A nanobody against a bacterial IS200-like transposase domain

A tryptophan, set on a helix among arginines and lysines, is the most distinctive residue of this site on a bacterial transposase IS200-like domain-containing protein. Nearby strands supply further hydrophobic side chains, and tyrosines mark another part of the surface. The binder is a 121-residue nanobody. Every structure and every effect on binding described here comes from computation, and none has been measured.

Target sequence: MPDYRRAIVPGGTFFFTVVTFDRNPILTSDLSRQTLRRAWKTIQRKHPFKCDTICLLPEHLHCMWTLPENDSNYSLCWAAIKALFSKYYLITGGADGSRSISRQRKGGAAIWRRRYWEHCIRDEQDYKRHVDYIHYNPVKHNLVKNVSEWKWSSFHRYKAKGYYPDGWGENDTEVLTVAGEFGE

Starting nanobody: QVQLVESGGGSVQAGGSLRLSCAASGVILRLYGVGWFRQAPGKQREFVAAIIGSGGATYYADSVKGRFTITRDNAKNTMYLQMDSLKPEDTAVYYCNAGQPEVGGLDDDYWGQGTQVTVSS

Backbone model:
């Protein structure tokens, strides 16, 4: 039996990969984005984690959170977000009048995988490596050719703020050579 | 109510130094991506420096690397910008910023009112 433990680093910054059940590609629909925003804001108000970086893909998301000082309970936050998303998604999934995968799953399926990947950010280089991985991820998955073409990403905020030079993410062999495990 | 209050601006000769401060209330700066931006007359607001995450990862515009240093004092809930080797092209209103991305969209950040920095040749 593998000896696996969640990181307990109060006030740390953490990278997450969270995946839908069976990699069902539901997350980027208008309904899912609205629903996830509702769940996320609700839990964030109760447990004020800070989201540093996020990219939403059809069947998974990557993000980075910084927790309040003396707080290490990101597991509670994810459990609550997933539960509230599932509740709202199933209630509103039929309201738009579309036949969807969510109606098939209402009868007994989880919407999310139970487990998620987490990594505690160790230092500045590790931080920047994970930020770049998150923003490059749609290109890595062949969803777009350039990172600027993916709407559901904090890349646009980072670019607007000037954190990236012009042209970053367009011919990025440097990003493609980044080593490490990212929970995909 | 979130408030960001800049101070430490002023006039200085080229080659001089200034230290800007941004004191925050209603938000914990350690939990926000925080940074400095500046706007010269007739120009768009541009990025200067940012400090993000629990470990204080820093980002700098190329035009200020090696001359400016951003730091954060979590106990005082205050962010600083040490500006050394100042040049006339650093003349601008400097703004403190704090914020975070929102899931699935861009969100408005909190901004200070700005502090003037003037560098004479």

Numbering runs sequentially along each chain, with no antibody scheme. In the starting model, CDR3 reaches the tryptophan, target Trp40, while CDR2 lies along target Thr13, Tyr127 and Tyr163, and CDR1 meets the loop around target Pro68. Each candidate makes one or two edits to the incumbent, the best nanobody so far, and is compared with it.

The first candidate combines Val103Ile and Asp109Gly in CDR3, for a large predicted loss. In the incumbent, Val103 rests against target Leu36, Trp40 and Ile54, and Asp109 forms salt bridges with target Arg157 and Lys161. The candidate cannot be placed reliably on the target. Glycine gives up the charge pairing, which is a plausible cause, but the two edits cannot be separated here.

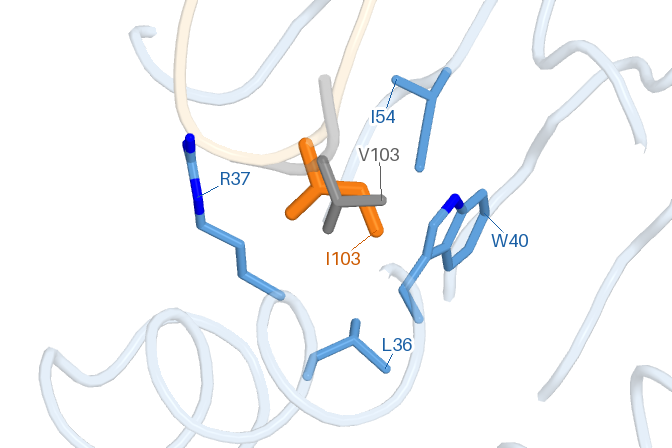
Val103Ile beside target Leu36, Arg37, Trp40 and Ile54, with the old side chain gray, the new one orange and target residues blue. Throughout, dashed lines are the polar contacts of just the one model drawn; the text counts only contacts that most of the models share.

Leu31Tyr in CDR1 and Asp107Glu in CDR3 leave predicted binding about level. The tyrosine meets target Lys50, where the leucine met Thr66 and Pro68, and the longer glutamate reaches a salt bridge with target Arg157. The nanobody also shifts, and its Arg30 loses hydrogen bonds to the backbone of target Gly11 and Leu67. These changes may cancel out, and the incumbent stays.

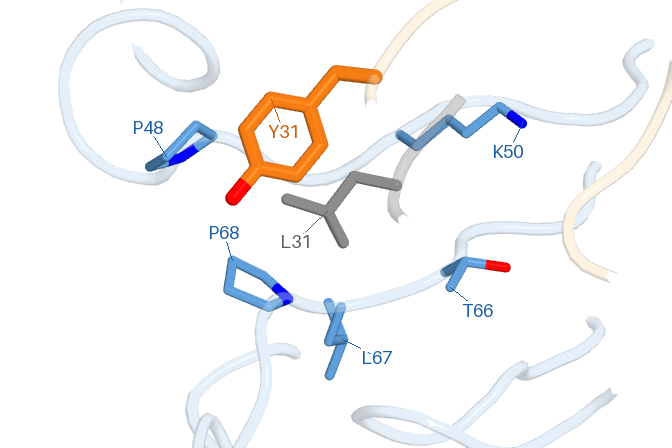
Leu31Tyr with target Lys50, Thr66 and Pro68.

Ala50Gly in CDR2 with Gly99Glu in CDR3 gives a plain predicted loss. The glutamate forms salt bridges with target Arg157 and Lys161, which the glycine could not do. Removing the methyl group at binder position 50, however, ends its contact with target Tyr163, and framework Phe47 leaves that ring too. New salt bridges evidently do not guarantee a better interface.

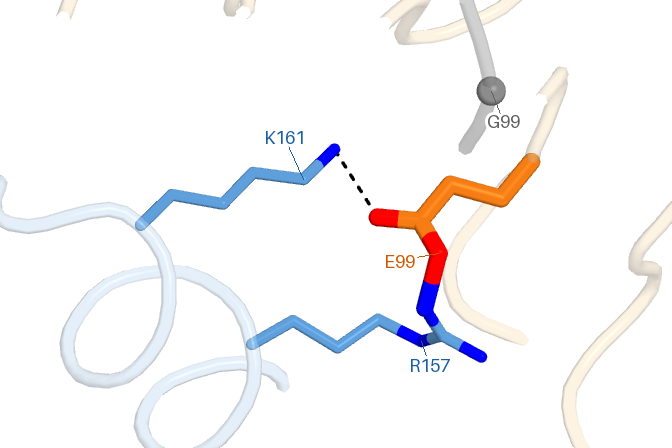
Gly99Glu with target Arg157 and Lys161.

Ser54Gln, alone in CDR2, brings a large predicted loss. The serine lies against target Gly12 and hydrogen-bonds to both the backbone and the side chain of target Thr13. Glutamine keeps none of these bonds and only contacts target Gly11. It is polar too, but probably too long for such a close fit.

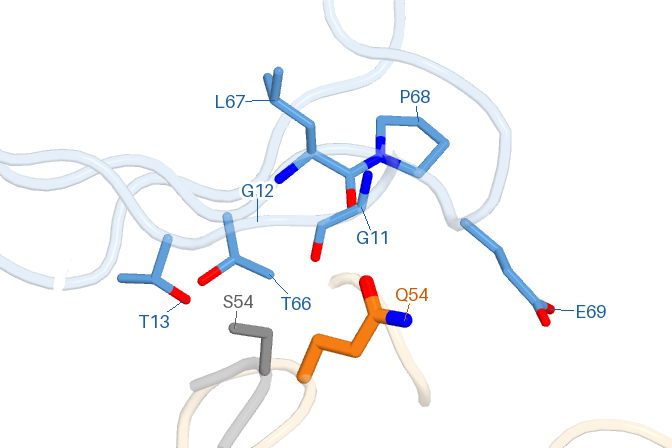
Ser54Gln with target Gly11, Gly12 and Thr13.

With Gly99Asp, the predicted loss is large. The glycine only grazes target Lys50 and Arg157, and although an acid looks suited to such basic neighbours, the model finds no dependable binding position. The old contacts do not explain this. CDR3 may need the backbone freedom that glycine provides.

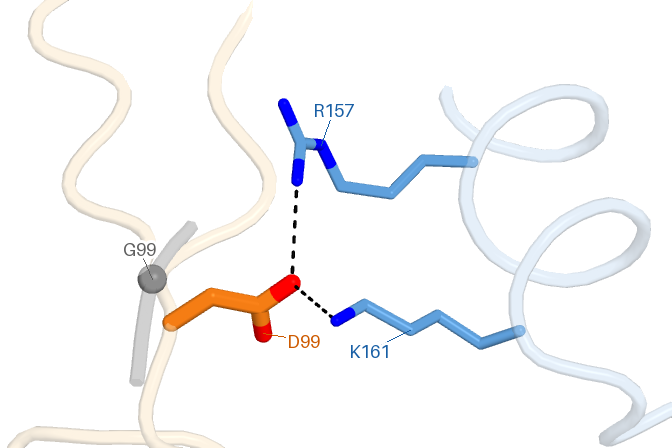
Gly99Asp with target Arg157 and Lys161.

The next candidate pairs Ala50Met and Ser54His in CDR2, and the result is a large predicted loss. It has no trustworthy placement. Both edits put bulk where a small residue lay close to the target, the alanine against Tyr163 and the serine against Gly12 and Thr13. Crowding at either spot could be responsible.

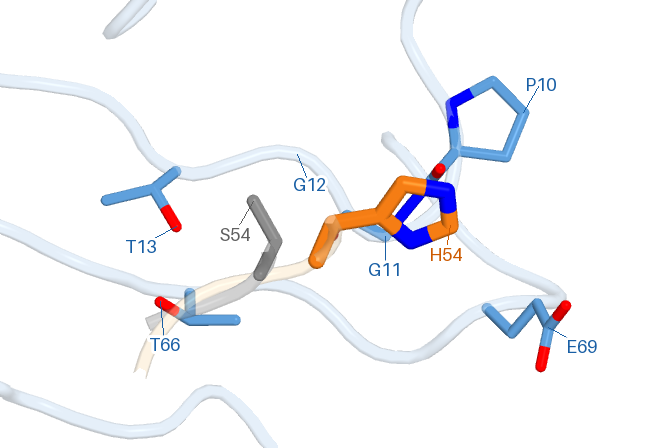
Ser54His with target Gly11, Gly12 and Thr13.

Gly99Tyr also produces a large predicted loss, again without a reliable model of the complex. A small acid and a large aromatic residue have now each been unfavorable as single edits here. That points toward a need for glycine itself, perhaps to shape the loop, since it has so little contact with the target.

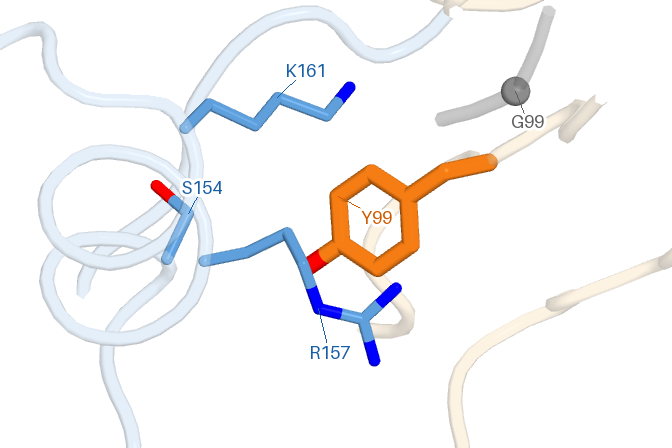
Gly99Tyr with target Ser154, Arg157 and Lys161.

Gly104Leu in CDR3 yields a plain predicted gain and becomes the incumbent. The glycine only brushed target Arg37. The leucine nestles against target Leu36, Arg37, Trp40 and Ile54, and its backbone hydrogen-bonds to Arg37. It takes over much of the role of binder Val103, which moves to target Trp152 and Ser153. Covering more hydrophobic surface appears to outweigh the lost salt bridge between binder Glu102 and target Lys41.

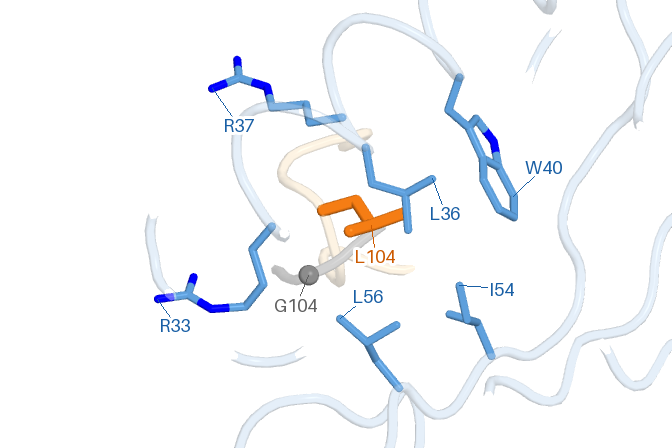
Gly104Leu with target Leu36, Arg37, Trp40 and Ile54.

Tyr59Leu in CDR2 and Gly99Ala in CDR3 together cause a large predicted loss. The tyrosine lay against target Lys128 and Tyr163, and leucine keeps only the latter. Alanine makes no more than glancing contact with target Arg157 and Lys161. Either the missing ring or the missing glycine could account for the result.

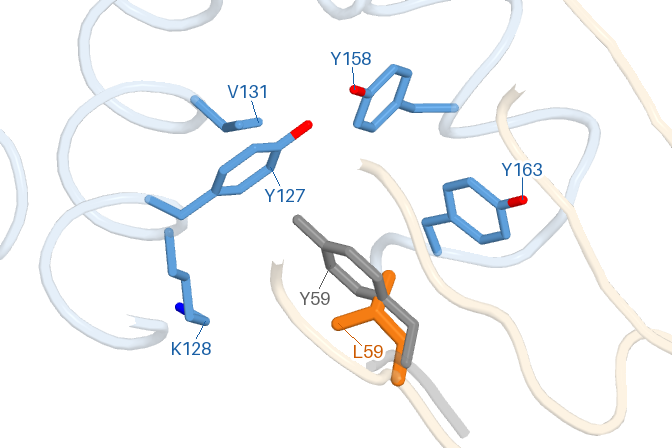
Tyr59Leu with target Tyr127, Lys128 and Tyr163.

A large predicted loss is no less the story of CDR2's acidic pair, Ser54Asp and Tyr59Asp. No credible complex emerges. The first aspartate replaces the hydroxyl that bonds to target Thr13 with a group that cannot donate a hydrogen bond, and the second removes the ring beside target Lys128 and Tyr163. Both changes may contribute.

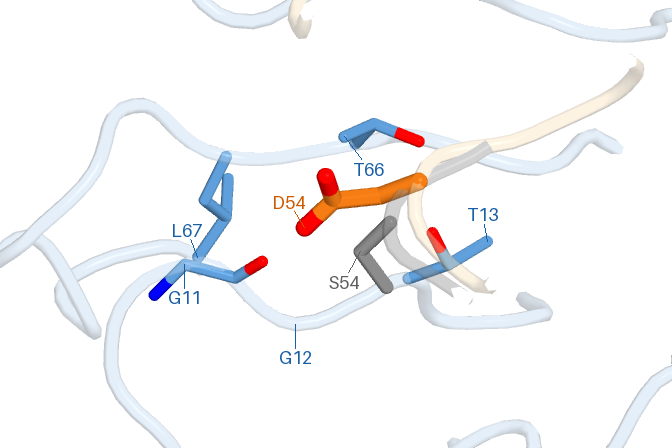
Ser54Asp, laid onto the incumbent's pose, with target Gly11, Gly12 and Thr13.

Tyr59Phe in CDR2 with Gly105Thr in CDR3 comes out as a large predicted loss. Phenylalanine preserves the tyrosine's contacts with target Lys128 and Tyr163. Threonine, like the glycine, scarcely reaches the helix around target Arg37, but neighbouring binder Leu106 comes away from target Trp40 and Lys41. This suggests that the branched side chain disturbs CDR3, though the edit is not tested alone.

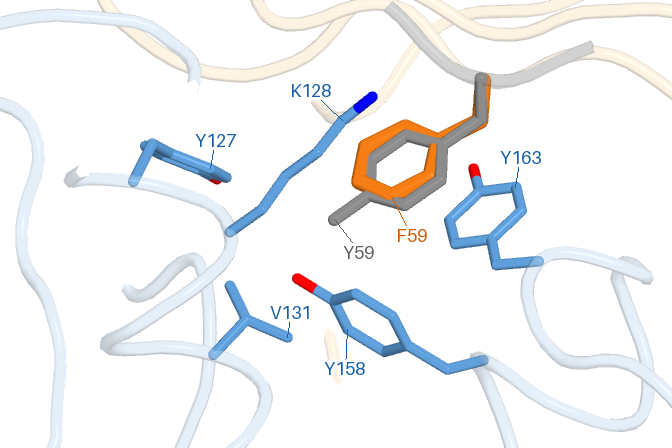
Tyr59Phe with target Tyr127, Lys128 and Tyr163.

For Gly33Trp in CDR1 and Asn97Glu in CDR3, the outcome is a large predicted loss. Where the glycine hardly met the target, tryptophan contacts Asp52, Arg157, Tyr158 and Tyr163. Glutamate turns a hydrogen bond with target Lys161 into salt bridges with Arg157 and Lys161. Yet binder Pro101, Leu104 and Leu106 lose their contacts with target Ser154, Leu36 and Trp40, respectively. The new side chains may be prying CDR3 out of its seat.

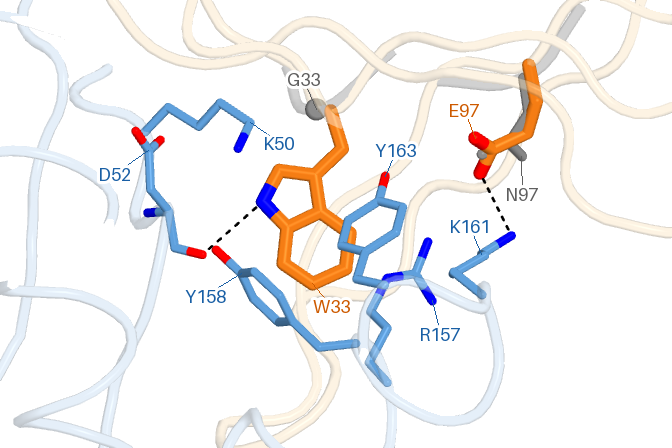
Gly33Trp and Asn97Glu with target Asp52, Arg157, Tyr158, Lys161 and Tyr163.

Arg30Gly in CDR1 and Ala57Arg in CDR2 lead to a large predicted loss, with the nanobody's position left uncertain. Arg30 had hydrogen-bonded to the backbone of target Gly11 and Leu67, and Ala57 sat against target Glu124 and Tyr127. The candidate removes those bonds and puts a long, charged side chain into what may be a tight space. Which matters more is unresolved.

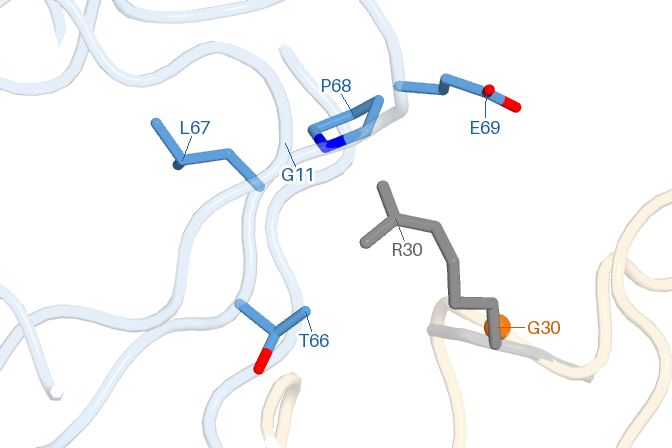
Arg30Gly, laid onto the incumbent's pose, with target Gly11, Leu67 and Glu69.

Val103Ile and Leu106Asp, both in CDR3, deliver a plain predicted gain, and both are carried forward. Isoleucine keeps the valine's contacts with target Ile54, Trp152 and Ser153, trades Ser154 for Leu56, and makes a backbone hydrogen bond to Arg37. Aspartate exchanges the leucine's contact with target Trp40 and Lys41 for a salt bridge with Arg45. An aliphatic residue on the hydrophobic patch and an acid at its basic rim both make chemical sense, though neither can take sole credit. Val103Ile also appeared in the first candidate, so its partner edit or the surrounding loop seems to matter.

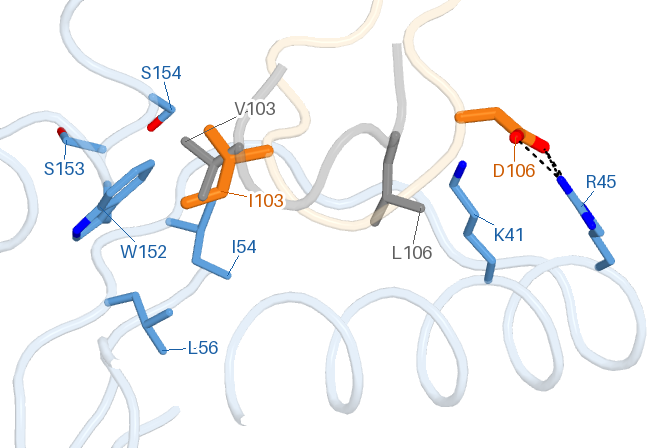
Val103Ile and Leu106Asp with target Lys41, Arg45, Ile54, Leu56 and Trp152.

Ile52Leu in CDR2 with Gln100Thr in CDR3 makes a plain predicted gain, and this candidate is the new incumbent. Leucine keeps the isoleucine's contacts with target Tyr127 and Tyr158 and adds Tyr163, which binder Tyr59 releases. Threonine lacks the glutamine's backbone hydrogen bond to target Arg157 and only skims the surface. Leucine's different branching may fit the tyrosine cluster better, but the contacts do not reveal what threonine contributes.

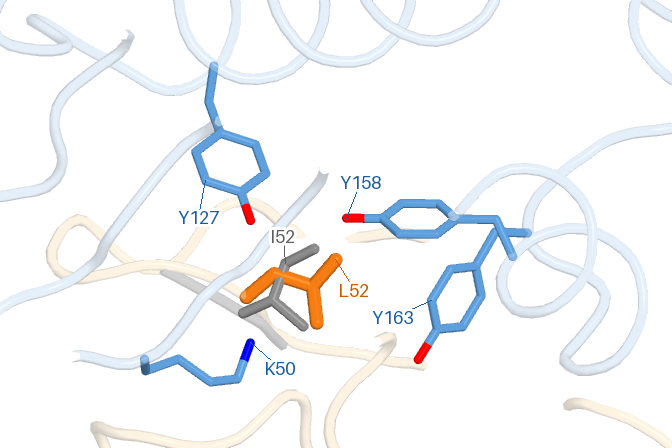
Ile52Leu with target Tyr127, Tyr158 and Tyr163.

After Arg30Ser in CDR1 and Glu102Asp in CDR3, predicted binding is essentially unchanged, so neither is kept. Serine gives up the arginine's hydrogen bonds to target Gly11 and Leu67. Aspartate retains the glutamate's bond to target Gln44 and adds one to Trp40, while losing those to Cys51 and Arg157. The arginine therefore seems dispensable, at least in this pairing.

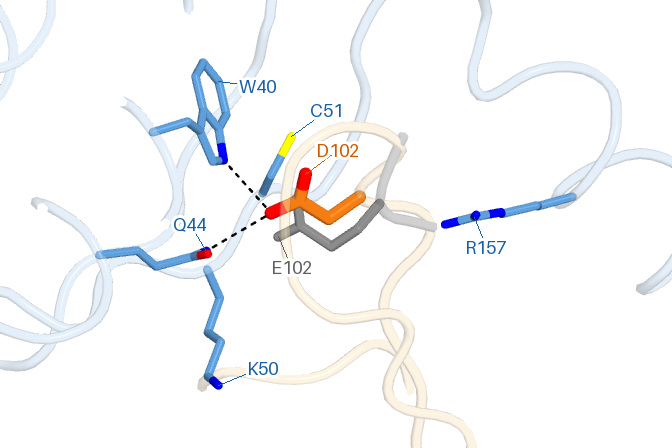
Glu102Asp with target Trp40, Gln44, Cys51 and Arg157.

Leu52Asn and Tyr59Phe in CDR2 amount to neither a predicted gain nor a loss, and the incumbent stands. Asparagine stays against target Tyr127, leaves Tyr158 and hydrogen-bonds to Tyr163. Phenylalanine keeps target Lys128 and adds Tyr127 and Tyr163, perhaps making up for the leucine. Its tolerance here adds to the suspicion that Gly105Thr caused the earlier loss.

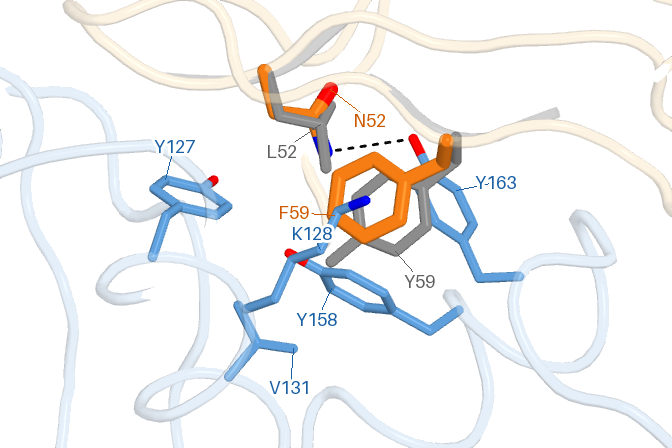
Tyr59Phe and Leu52Asn with target Tyr127, Lys128, Tyr158 and Tyr163.

The best design overall carries Ile52Leu, Gln100Thr, Val103Ile, Gly104Leu and Leu106Asp. It shows a large predicted gain over the starting nanobody, and its interface is modelled with confidence.

Final nanobody: QVQLVESGGGSVQAGGSLRLSCAASGVILRLYGVGWFRQAPGKQREFVAAILGSGGATYYADSVKGRFTITRDNAKNTMYLQMDSLKPEDTAVYYCNAGTPEILGDDDDYWGQGTQVTVSS

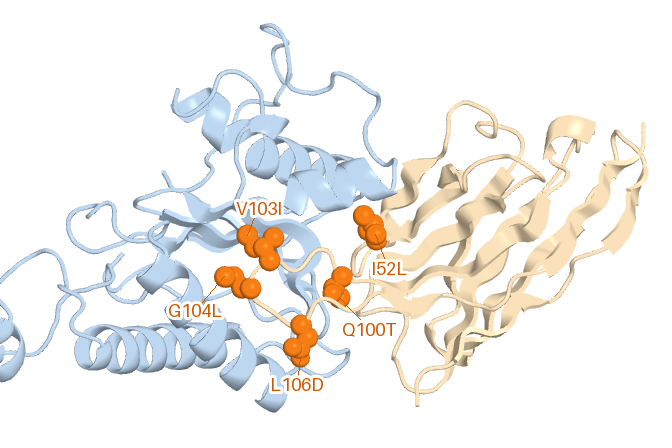
The final complex, with the target pale blue, the binder pale orange and the side chains that differ from the start as orange spheres.

The predictions favor aliphatic side chains at binder positions 103 and 104, covering target Leu36, Trp40, Ile54, Leu56 and Trp152. Leu104 is the one gain traced to a single edit. Around that patch, the best design sets acids against basic residues: binder Asp106 with target Lys41 and Arg45, Asp107 with Arg157, and Asp109 with Lys161. In CDR2, the predictions favor a small hydroxyl at position 54 to bond with target Thr13, and an aromatic ring at 59 beside target Lys128. Leucine at 52 suits the target's tyrosine cluster, although asparagine is tolerated alongside Phe59.

The predictions most clearly disfavor replacing binder Gly99 or Ser54. On weaker evidence from paired edits, they also favor keeping binder Gly33, Ala50, Ala57 and Gly105 small. Despite the target's basic surface, acids at binder positions 97 and 99 come with predicted losses even when they form salt bridges, so added charge is best avoided where it may disturb the seating of CDR3.